Target, the bacterial TrpR-family protein YerC/YecD (possibly a single domain of it): MELEKQLQSKETRELARAILRLRNEEEALMFFRDLFTLEELADASRRWAVARMLEKKMTFDEIERKTGMSSATIARVNYWIHHGMGGYKLMLKRCS

Starting antibody Fv: VH: QVQLQESGPGLVKPSQTLSLTCSFSGFSLSTPGMGVGWIRQPSGKGLEWLAYIFFNDDKAYNPSLKSRLTISKDTSKNQVSLKITSVTAADTAVYFCARIFMGVLDYWGQGTLVTVSS VL: DIQMTQSTSSLSASVGDRVTITCRASQRVLEFLAWYQQKPGKAVKLLIYYASNLESGVPSRFSGSGSGTDYTLTISSLQQEDFATYFCQQHLTGEYTFGQGTKLEIK

Backbone model:
């Protein structure tokens, strides 16, 4: 599995640079609404909420009740907080 | 191509320390998400996970063996090492290292046999 | 810790047969389950990750399924090269555990 090659693609890097140009919440909502389907945006939003709840030491059961996310998905978010790219940890710190 | 190769002493006397080295290519432990694990298999028996180490130096050990195990990495040399202290005949096994990605052991070495005998 | 049980230690089958190997966890593993193939003299090979995803380069006759505590590996039409020992492994916790293995032998 070669996830690093996808992160190095021209298209992915161009998207990352575009995200860096967002100036405020309104602009972010406009771009994300155009970029994602509503389902993709809702899923990403719930994953971010799950990451914040895990940082607060909520149990998988509590998070499932509050978000409706499956325990398998919650476990995958938890794995990525600890052994992923470090992006969740970075943003959890900045948004605390 | 991802490749891993184990090296070890072949024969170790009881009470000594077993030192194993995993040398790998085709990936780096400087890359986020990458880990290396050690697994052993006594002759005719199943697989037993021993330890892992990740790119960010996050480590874990098999609880039944934790007091005797030390895992470390040398990222610049693409090597991971495992030490097992106070070995007995029960530590006779083939020892494997494997890459961990997304929690899964996706590439394994061929294994190296270590025999504990007086 | 989570104990993984493969109730069948040995299974005999013929080329062309459909084969199912089972694995049971002592508690839910939330599809954090992988299947491996081991042949003498060869490196262990990943077949299935996250319960049902086929690893690249693995023939499509292999499939995985299951949820909760009960998982299966299926070979839809057994080939000569498929005679091997198969292990399940959970990776939900940071303490990886393997089933004891199921040896698939030619009948």
């Amino acid at each position: 599995m070669e996830l690093e090659k996808q992160l190095q693609s021209k298209e992915t890097r161009e998207l990352a640079r575009a995200i860096l140009r967002l100036r405020n919440e309104e602009e972010a909502l406009m771009f994300f609404r155009d970029l994602f389907t509503l389902e993709e945006l809702a899923d990403a939003s719930r994953r971010w909420a799950v990451a914040r709840m895990l940082e607060k030491k909520m149990t998988f059961d509590e998070i499932e009740r509050k978000t409706g996310m499956s325990s398998a998905t919650i476990a995958r978010v938890n794995y990525w907080i600890h052994h992923g790219m470090g992006g969740y940890k970075l943003m959890l710190k900045r948004c605390s | 191509q991802v490749q891993l190769q184990e090296s070890g002493p072949g024969l170790v006397k009881p009470s000594q320390t077993l030192s194993l080295t995993c040398s790998f290519s085709g990936f780096s432990l400087s890359t986020p998400g990458m880990g290396v694990g050690w697994i052993r298999q006594p002759s005719g028996k199943g697989l037993e996970w021993l330890a892992y180490i990740f790119f960010n130096d996050d480590k874990a050990y098999n609880p039944s063996l934790k007091s005797r195990l030390t895992i470390s990495k040398d990222t610049s040399k693409n090597q991971v090492s495992l030490k097992i202290t106070s070995v007995t005949a029960a530590d006779t096994a083939v020892y494997f290292c494997a890459r961990i990605f997304m929690g899964v052991l996706d590439y394994w070495g061929q294994g190296t046999l270590v025999t504990v005998s007086s | 810790d989570i104990q993984m049980t493969q109730s069948t230690s040995s299974l005999s089958a013929s080329v062309g047969d459909r084969v199912t190997i089972t694995c049971r966890a002592s508690q839910r593993v939330l599809e954090f389950l992988a299947w491996y193939q081991q042949k003498p003299g060869k490196a262990v090979k990943l077949l299935i990750y996250y319960a049902s995803n086929l690893e690249s380069g693995v023939p499509s006759r292999f499939s995985g399924s299951g949820s909760g505590t009960d998982y299966t590996l299926t070979i839809s039409s057994l080939q000569q090269e498929d005679f091997a020992t198969y292990f399940c492994q959970q990776h939900l916790t940071g303490e990886y555990t393997f089933g004891q293995g199921t040896k698939l032998e030619i009948k």

The site is a largely helical stretch of the target from S71 to K89, including a loop at G84 to G86, together with the N-terminal M1. At the start, VL lies along S71 to R76, CDR-H2 gathers around H83, and CDR-H3 reaches Y79, W80 and M1.

Antibody residues always carry the label VH or VL, and unlabelled residues belong to the target. Numbering is sequential along each chain and follows no antibody scheme. Every structure and every verdict on binding here comes from computation, with nothing measured. Each design is built from, and compared with, the best so far, called the incumbent.

## Design 1: VL L92Y

Problem: VL L92 in CDR-L3 only grazes A75. What happens when it becomes a larger tyrosine?

Solution: Predicted affinity decreases. The variant has no reliable modelled pose, so its contacts are unknown, though the ring may be too bulky for this edge of the site.

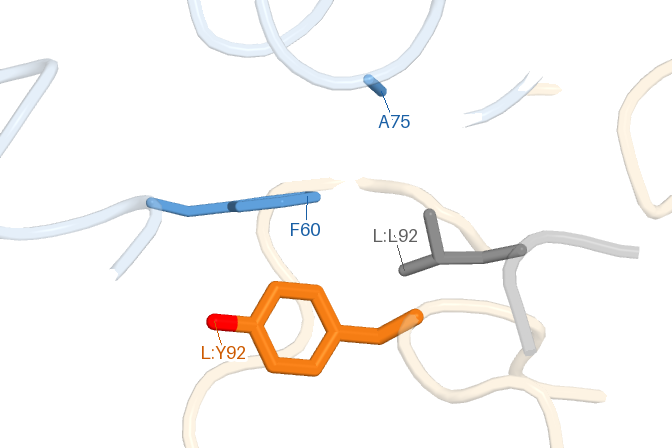
VL L92Y near F60 and A75, with the old side chain in gray, the new one in orange and target residues in blue. Throughout, dashed lines are the polar contacts of just the one model drawn; the description keeps to bonds found in a majority of the models.

## Design 2: VH F55Q and VH F101V

Problem: VH F55 in CDR-H2 rests against H83, and VH F101 in CDR-H3 against M1 and L3. How do glutamine and valine, respectively, compare?

Solution: The design ranks lower and cannot be placed with confidence. Removing two rings plausibly costs nonpolar contact, but neither mutation can be blamed alone.

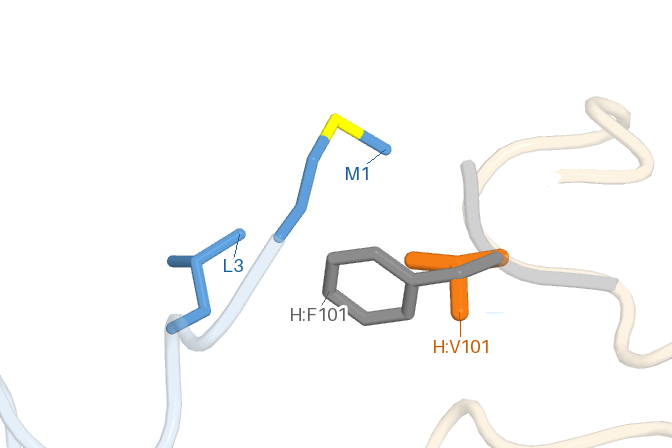
VH F101V beside M1 and L3, laid onto the incumbent's pose.

## Design 3: VH R99G and VL L30I

Problem: VH R99 in CDR-H3 hydrogen-bonds to the M1 backbone, while VL L30 in CDR-L1 lies against S71 and A72. What do glycine and isoleucine do here?

Solution: Predicted affinity is lower, and the pose is uncertain. Glycine has no side chain to supply that bond, and isoleucine branches closer to the backbone than leucine. Either could matter.

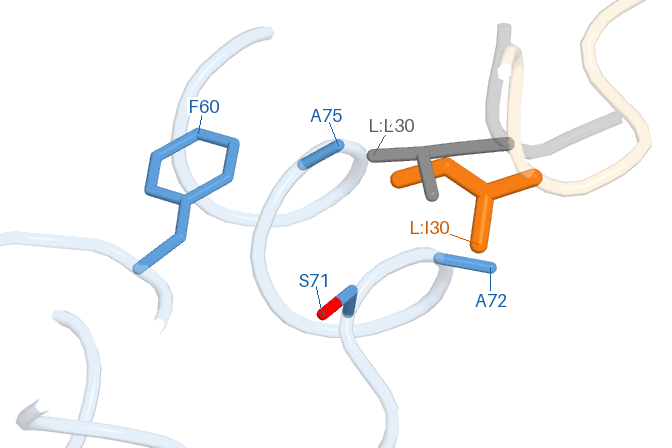
VL L30I with F60, S71, A72 and A75, overlaid on the incumbent's pose.

## Design 4: VL Y49F

Problem: The framework residue VL Y49 contacts M1. Does it matter if phenylalanine keeps the ring and drops the hydroxyl?

Solution: Predicted affinity decreases, with no dependable pose. The hydroxyl may have a role, but the starting contacts do not explain the result.

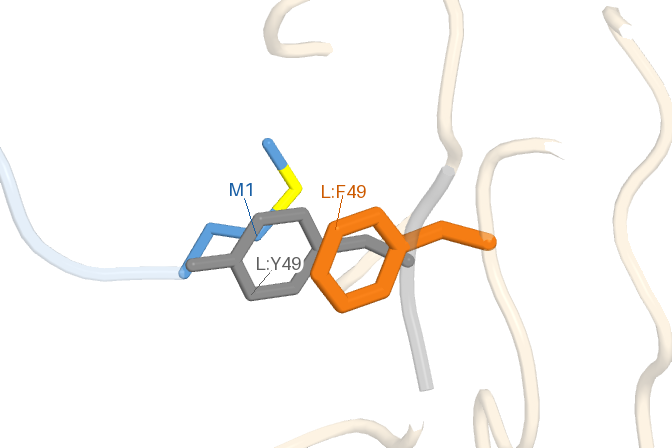
VL Y49F next to M1.

## Design 5: VH G33L

Problem: VH G33 in CDR-H1 brushes H83 and G84. What comes of giving it a leucine side chain?

Solution: This variant ranks lower, and its placement is unresolved. Leucine may crowd the target or disturb a loop shape that glycine allows.

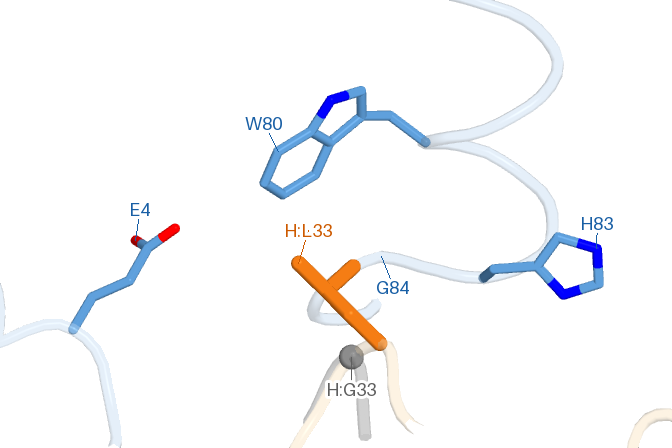
VH G33L among E4, W80, H83 and G84.

## Design 6: VH D58L and VL Y49L

Problem: VH D58 in CDR-H2 touches H83 and hydrogen-bonds to it, and VL Y49 meets M1. How does leucine fare at both positions?

Solution: Predicted affinity is lower, and no trustworthy pose emerges. Leucine can reproduce neither the carboxylate's hydrogen bond nor the tyrosine's flat face, so either loss could contribute.

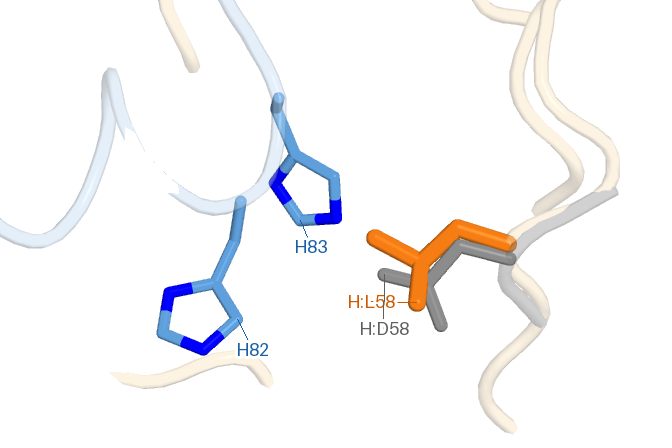
VH D58L near H82 and H83, superimposed on the incumbent's pose.

## Design 7: VH Y52A

Problem: VH Y52 in CDR-H2 leans on H83. What follows from trimming it to alanine?

Solution: The design ranks lower. Its contacts cannot be read reliably, but a methyl group probably leaves bare the part of H83 that the ring covers.

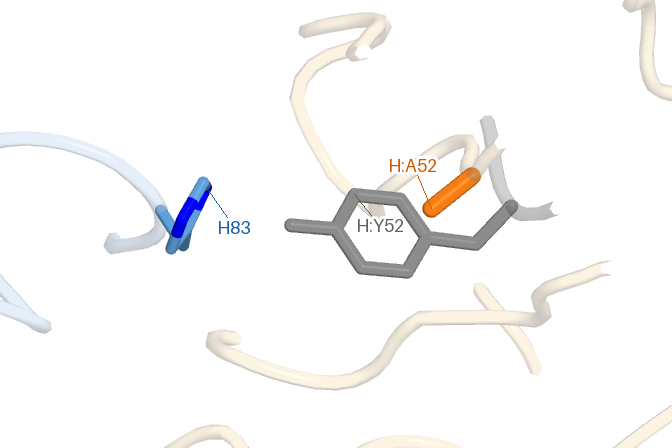
VH Y52A beside H83.

## Design 8: VH I100L and VH G103D

Problem: In CDR-H3, VH I100 skims Y79, and VH G103 hydrogen-bonds to it through the backbone. What if they become leucine and aspartate?

Solution: Predicted affinity decreases, leaving the pose in doubt. Aspartate may bring unwelcome bulk and charge close to Y79, although its effect cannot be separated from the leucine's.

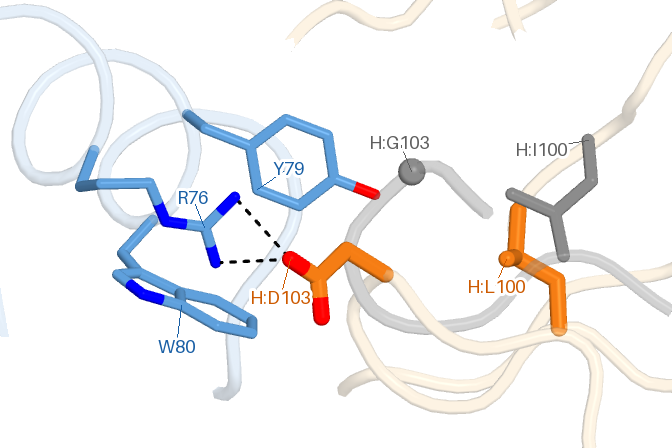
VH G103D and VH I100L with R76, Y79 and W80.

## Design 9: VH Y52D and VL Y49G

Problem: VH Y52 contacts H83, and VL Y49 contacts M1. How does the interface respond to aspartate and glycine in their places?

Solution: The pair ranks lower, without a credible pose. This fits the single mutations at these positions, which suggest that both tyrosines are useful.

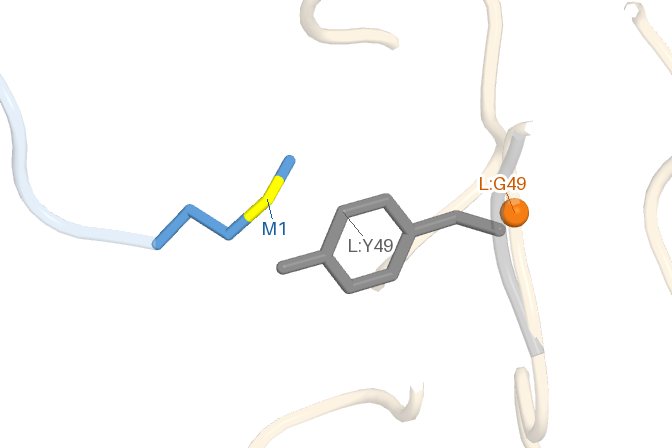
VL Y49G near M1, laid onto the incumbent's pose.

## Design 10: VH R99S and VH D106P

Problem: At opposite ends of CDR-H3, VH R99 hydrogen-bonds to the M1 backbone and VH D106 just reaches M1. What do serine and proline change?

Solution: Predicted affinity is lower, and the binding geometry is unclear. Serine is probably too short to keep arginine's bond, and proline may distort the base of the loop.

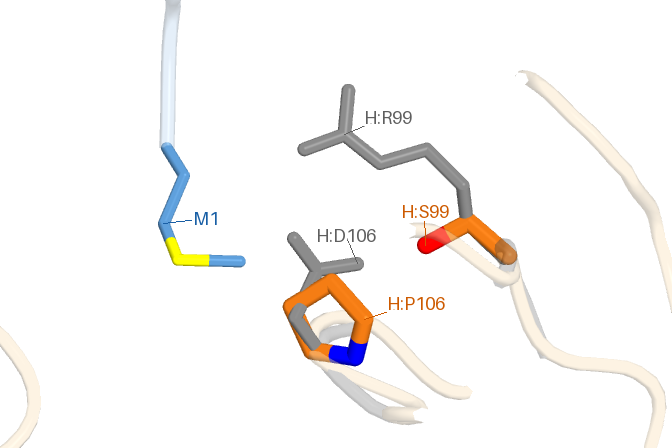
VH R99S and VH D106P with M1, overlaid on the incumbent's pose.

## Design 11: VH F101L and VL E55Q

Problem: VH F101 sits against M1 and L3, while VL E55 in CDR-L2 lightly touches M1. What is the effect of leucine and glutamine here?

Solution: Predicted affinity decreases, and the variant has no settled placement. Losing either the ring or a negative charge near the target's N-terminus could be responsible.

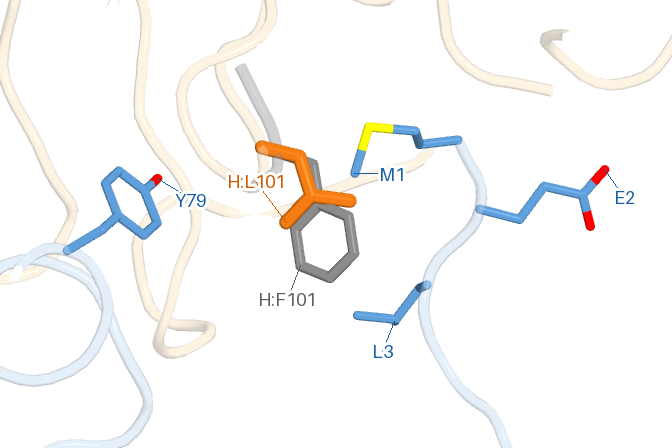
VH F101L with M1, E2, L3 and Y79.

## Design 12: VH P32Y and VH G33Y

Problem: In CDR-H1, VH P32 rests on M85, and VH G33 grazes H83 and G84. How do two tyrosines compare?

Solution: They rank lower, so the starting design is still the incumbent. No reliable pose shows why, but crowding at VH position 33 would fit both this result and VH G33L.

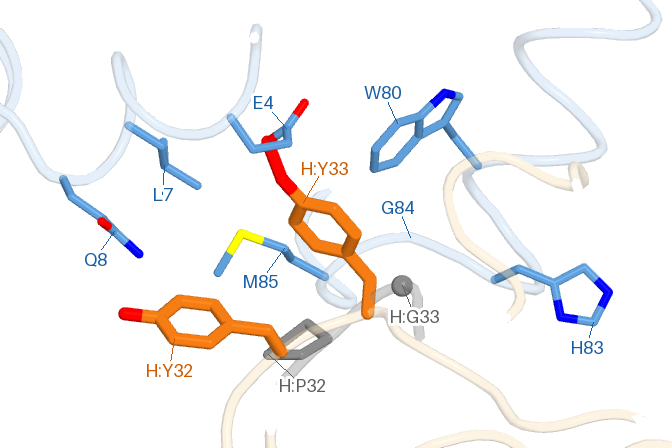
VH P32Y and VH G33Y with target residues including W80, H83, G84 and M85.

## Design 13: VL L30F

Problem: VL L30 lies against S71 and A72. What happens with phenylalanine in its place?

Solution: Predicted affinity increases, and this design becomes the incumbent. VL F30 keeps both contacts and adds F60 and A75. The small side chains on this helix face plausibly leave room for a broad ring.

The pose also shifts, so the benefit may be spread out. VH F55 meets M85, VH D58 forms a salt bridge with K89, and VH M102 gains a backbone hydrogen bond to Y79. Meanwhile VH P32 eases off M85, VH F54 eases off H83, and VH N56 loses its hydrogen bond to the H82 backbone.

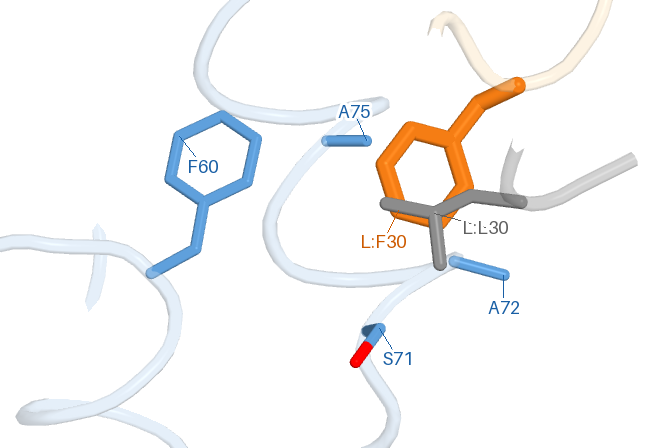
VL L30F with F60, S71, A72 and A75.

## Design 14: VH F54L

Problem: VH F54 in CDR-H2 now makes only glancing contact with H82 and H83. How does a smaller leucine fare?

Solution: The design ranks higher, and VH F54L is carried forward with VL L30F. The leucine merely brushes H82, so its own contacts do not explain the gain.

Shedding the ring may let other residues settle. VH P32 and VH M102 gain contact with M85, and VL E31 forms a salt bridge with R76. In exchange, VH M102 no longer presses against M1 or Y79, nor VL F30 against F60.

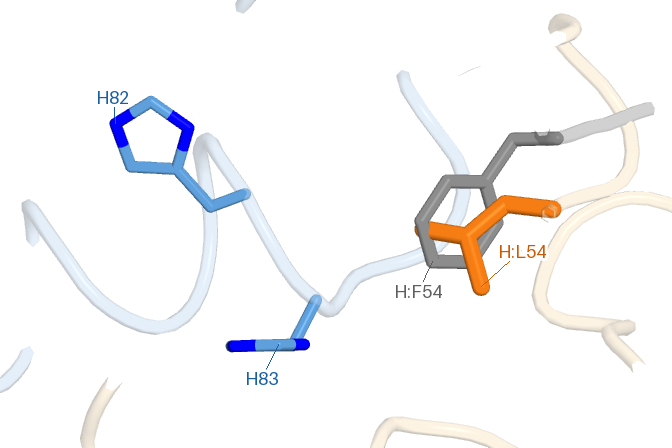
VH F54L beside H82 and H83.

## Design 15: VH N56D and VH M102L

Problem: VH N56 in CDR-H2 just reaches K89. VH M102 in CDR-H3 contacts E4, W80, G84 and M85 and has a backbone hydrogen bond to Y79. What do aspartate and leucine do here?

Solution: Predicted affinity is higher, and both mutations join the incumbent. VH D56 forms a salt bridge with K89. VH L102 keeps the Y79 bond and the W80 and G84 contacts, while giving up E4 and M85. A second carboxylate beside the positive lysine is an appealing explanation, but the less flexible leucine may also help, and neither is tested alone.

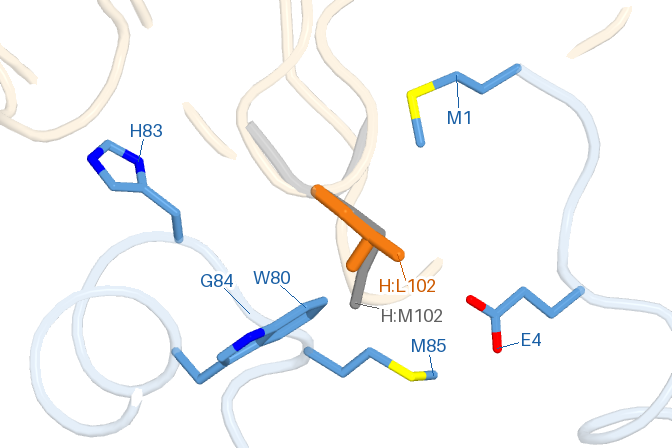
VH M102L among M1, E4, W80, H83, G84 and M85.

## Design 16: VH V104F

Problem: VH V104 in CDR-H3 sits against M1. What comes of enlarging it to phenylalanine?

Solution: Predicted affinity decreases. The ring still meets M1, and VL F32 gains contact with A75, so the contacts offer no clear cause. The extra bulk may strain the loop.

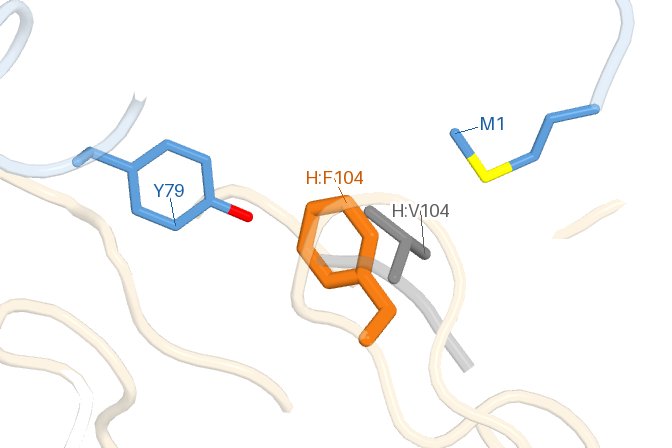
VH V104F near M1 and Y79.

## Design 17: VL H91S

Problem: VL H91 in CDR-L3 lies against Y79 and hydrogen-bonds to it. What changes with serine?

Solution: The design ranks about the same, and the incumbent keeps its histidine. VL S91 makes a backbone hydrogen bond with H83 instead, which may offset the lost Y79 contacts.

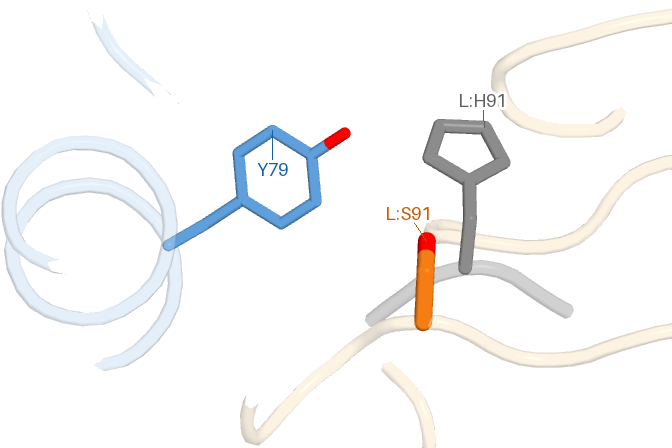
VL H91S beside Y79.

## Design 18: VH G103H and VL F30T

Problem: VH G103 now skims Y79 and H83, while VL F30 covers S71, A72 and A75. How do histidine and threonine, respectively, compare?

Solution: Predicted affinity is lower, and the incumbent stays. VH H103 contacts H83, VL T30 contacts A72 and R76, and VL Y50 gains W80. However, VH Y52 loses H83, VH F55 loses M85, and the salt bridge from VH D56 to K89 breaks. The new contacts apparently do not make up for a loosened CDR-H2 and the missing ring, though either mutation could drive the loss.

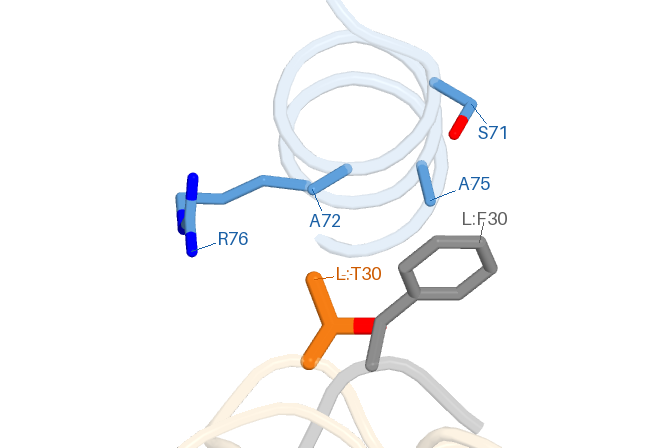
VL F30T with S71, A72, A75 and R76.

## The best design

Design 15 ranks highest overall: VH: QVQLQESGPGLVKPSQTLSLTCSFSGFSLSTPGMGVGWIRQPSGKGLEWLAYILFDDDKAYNPSLKSRLTISKDTSKNQVSLKITSVTAADTAVYFCARIFLGVLDYWGQGTLVTVSS VL: DIQMTQSTSSLSASVGDRVTITCRASQRVFEFLAWYQQKPGKAVKLLIYYASNLESGVPSRFSGSGSGTDYTLTISSLQQEDFATYFCQQHLTGEYTFGQGTKLEIK

It carries VL L30F, VH F54L, VH N56D and VH M102L. Its predicted affinity is far higher than the starting design's, and its interface is modelled with moderate confidence.

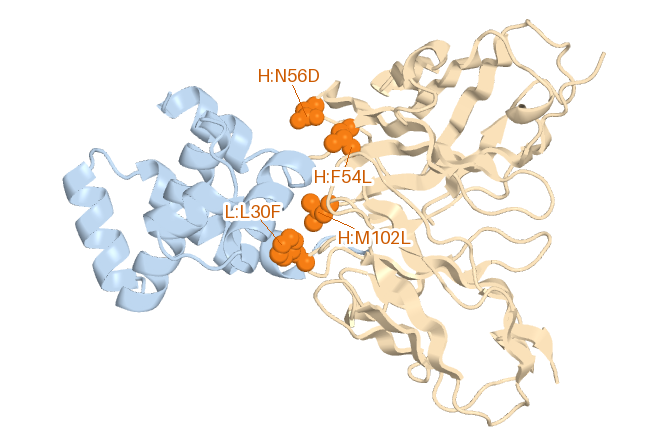
The whole final complex, with the target in pale blue, the antibody in pale orange and side chains that differ from the start as orange spheres.

## What this target wants

The predictions favor an aromatic ring at VL position 30, over the small residues S71, A72 and A75, with VL R28 hydrogen-bonding to S71 nearby. Further along the helix, VL F32 meets R76 and joins VL Y50 and VL H91 around Y79, although serine serves about as well at VL position 91. The nonpolar VH L102 covers W80 and G84 and makes a backbone bond to Y79.

Around H83 to K89, the favored arrangement combines rings and negative charge: VH Y52 on H83, VH P32 and VH F55 on M85, and VH D56 and VH D58 paired with K89. Leucine is preferred to phenylalanine at the peripheral VH position 54. M1 is enclosed by VH F101, VH V104 and VL Y49, with VL E55 hydrogen-bonding to its backbone.

The predictions argue against adding bulk at VH G33, VH V104 or VL L92, and against replacing VH Y52 or VL Y49. They also lean toward keeping VH R99, VH F101 and VH G103, though that evidence comes only from paired mutations.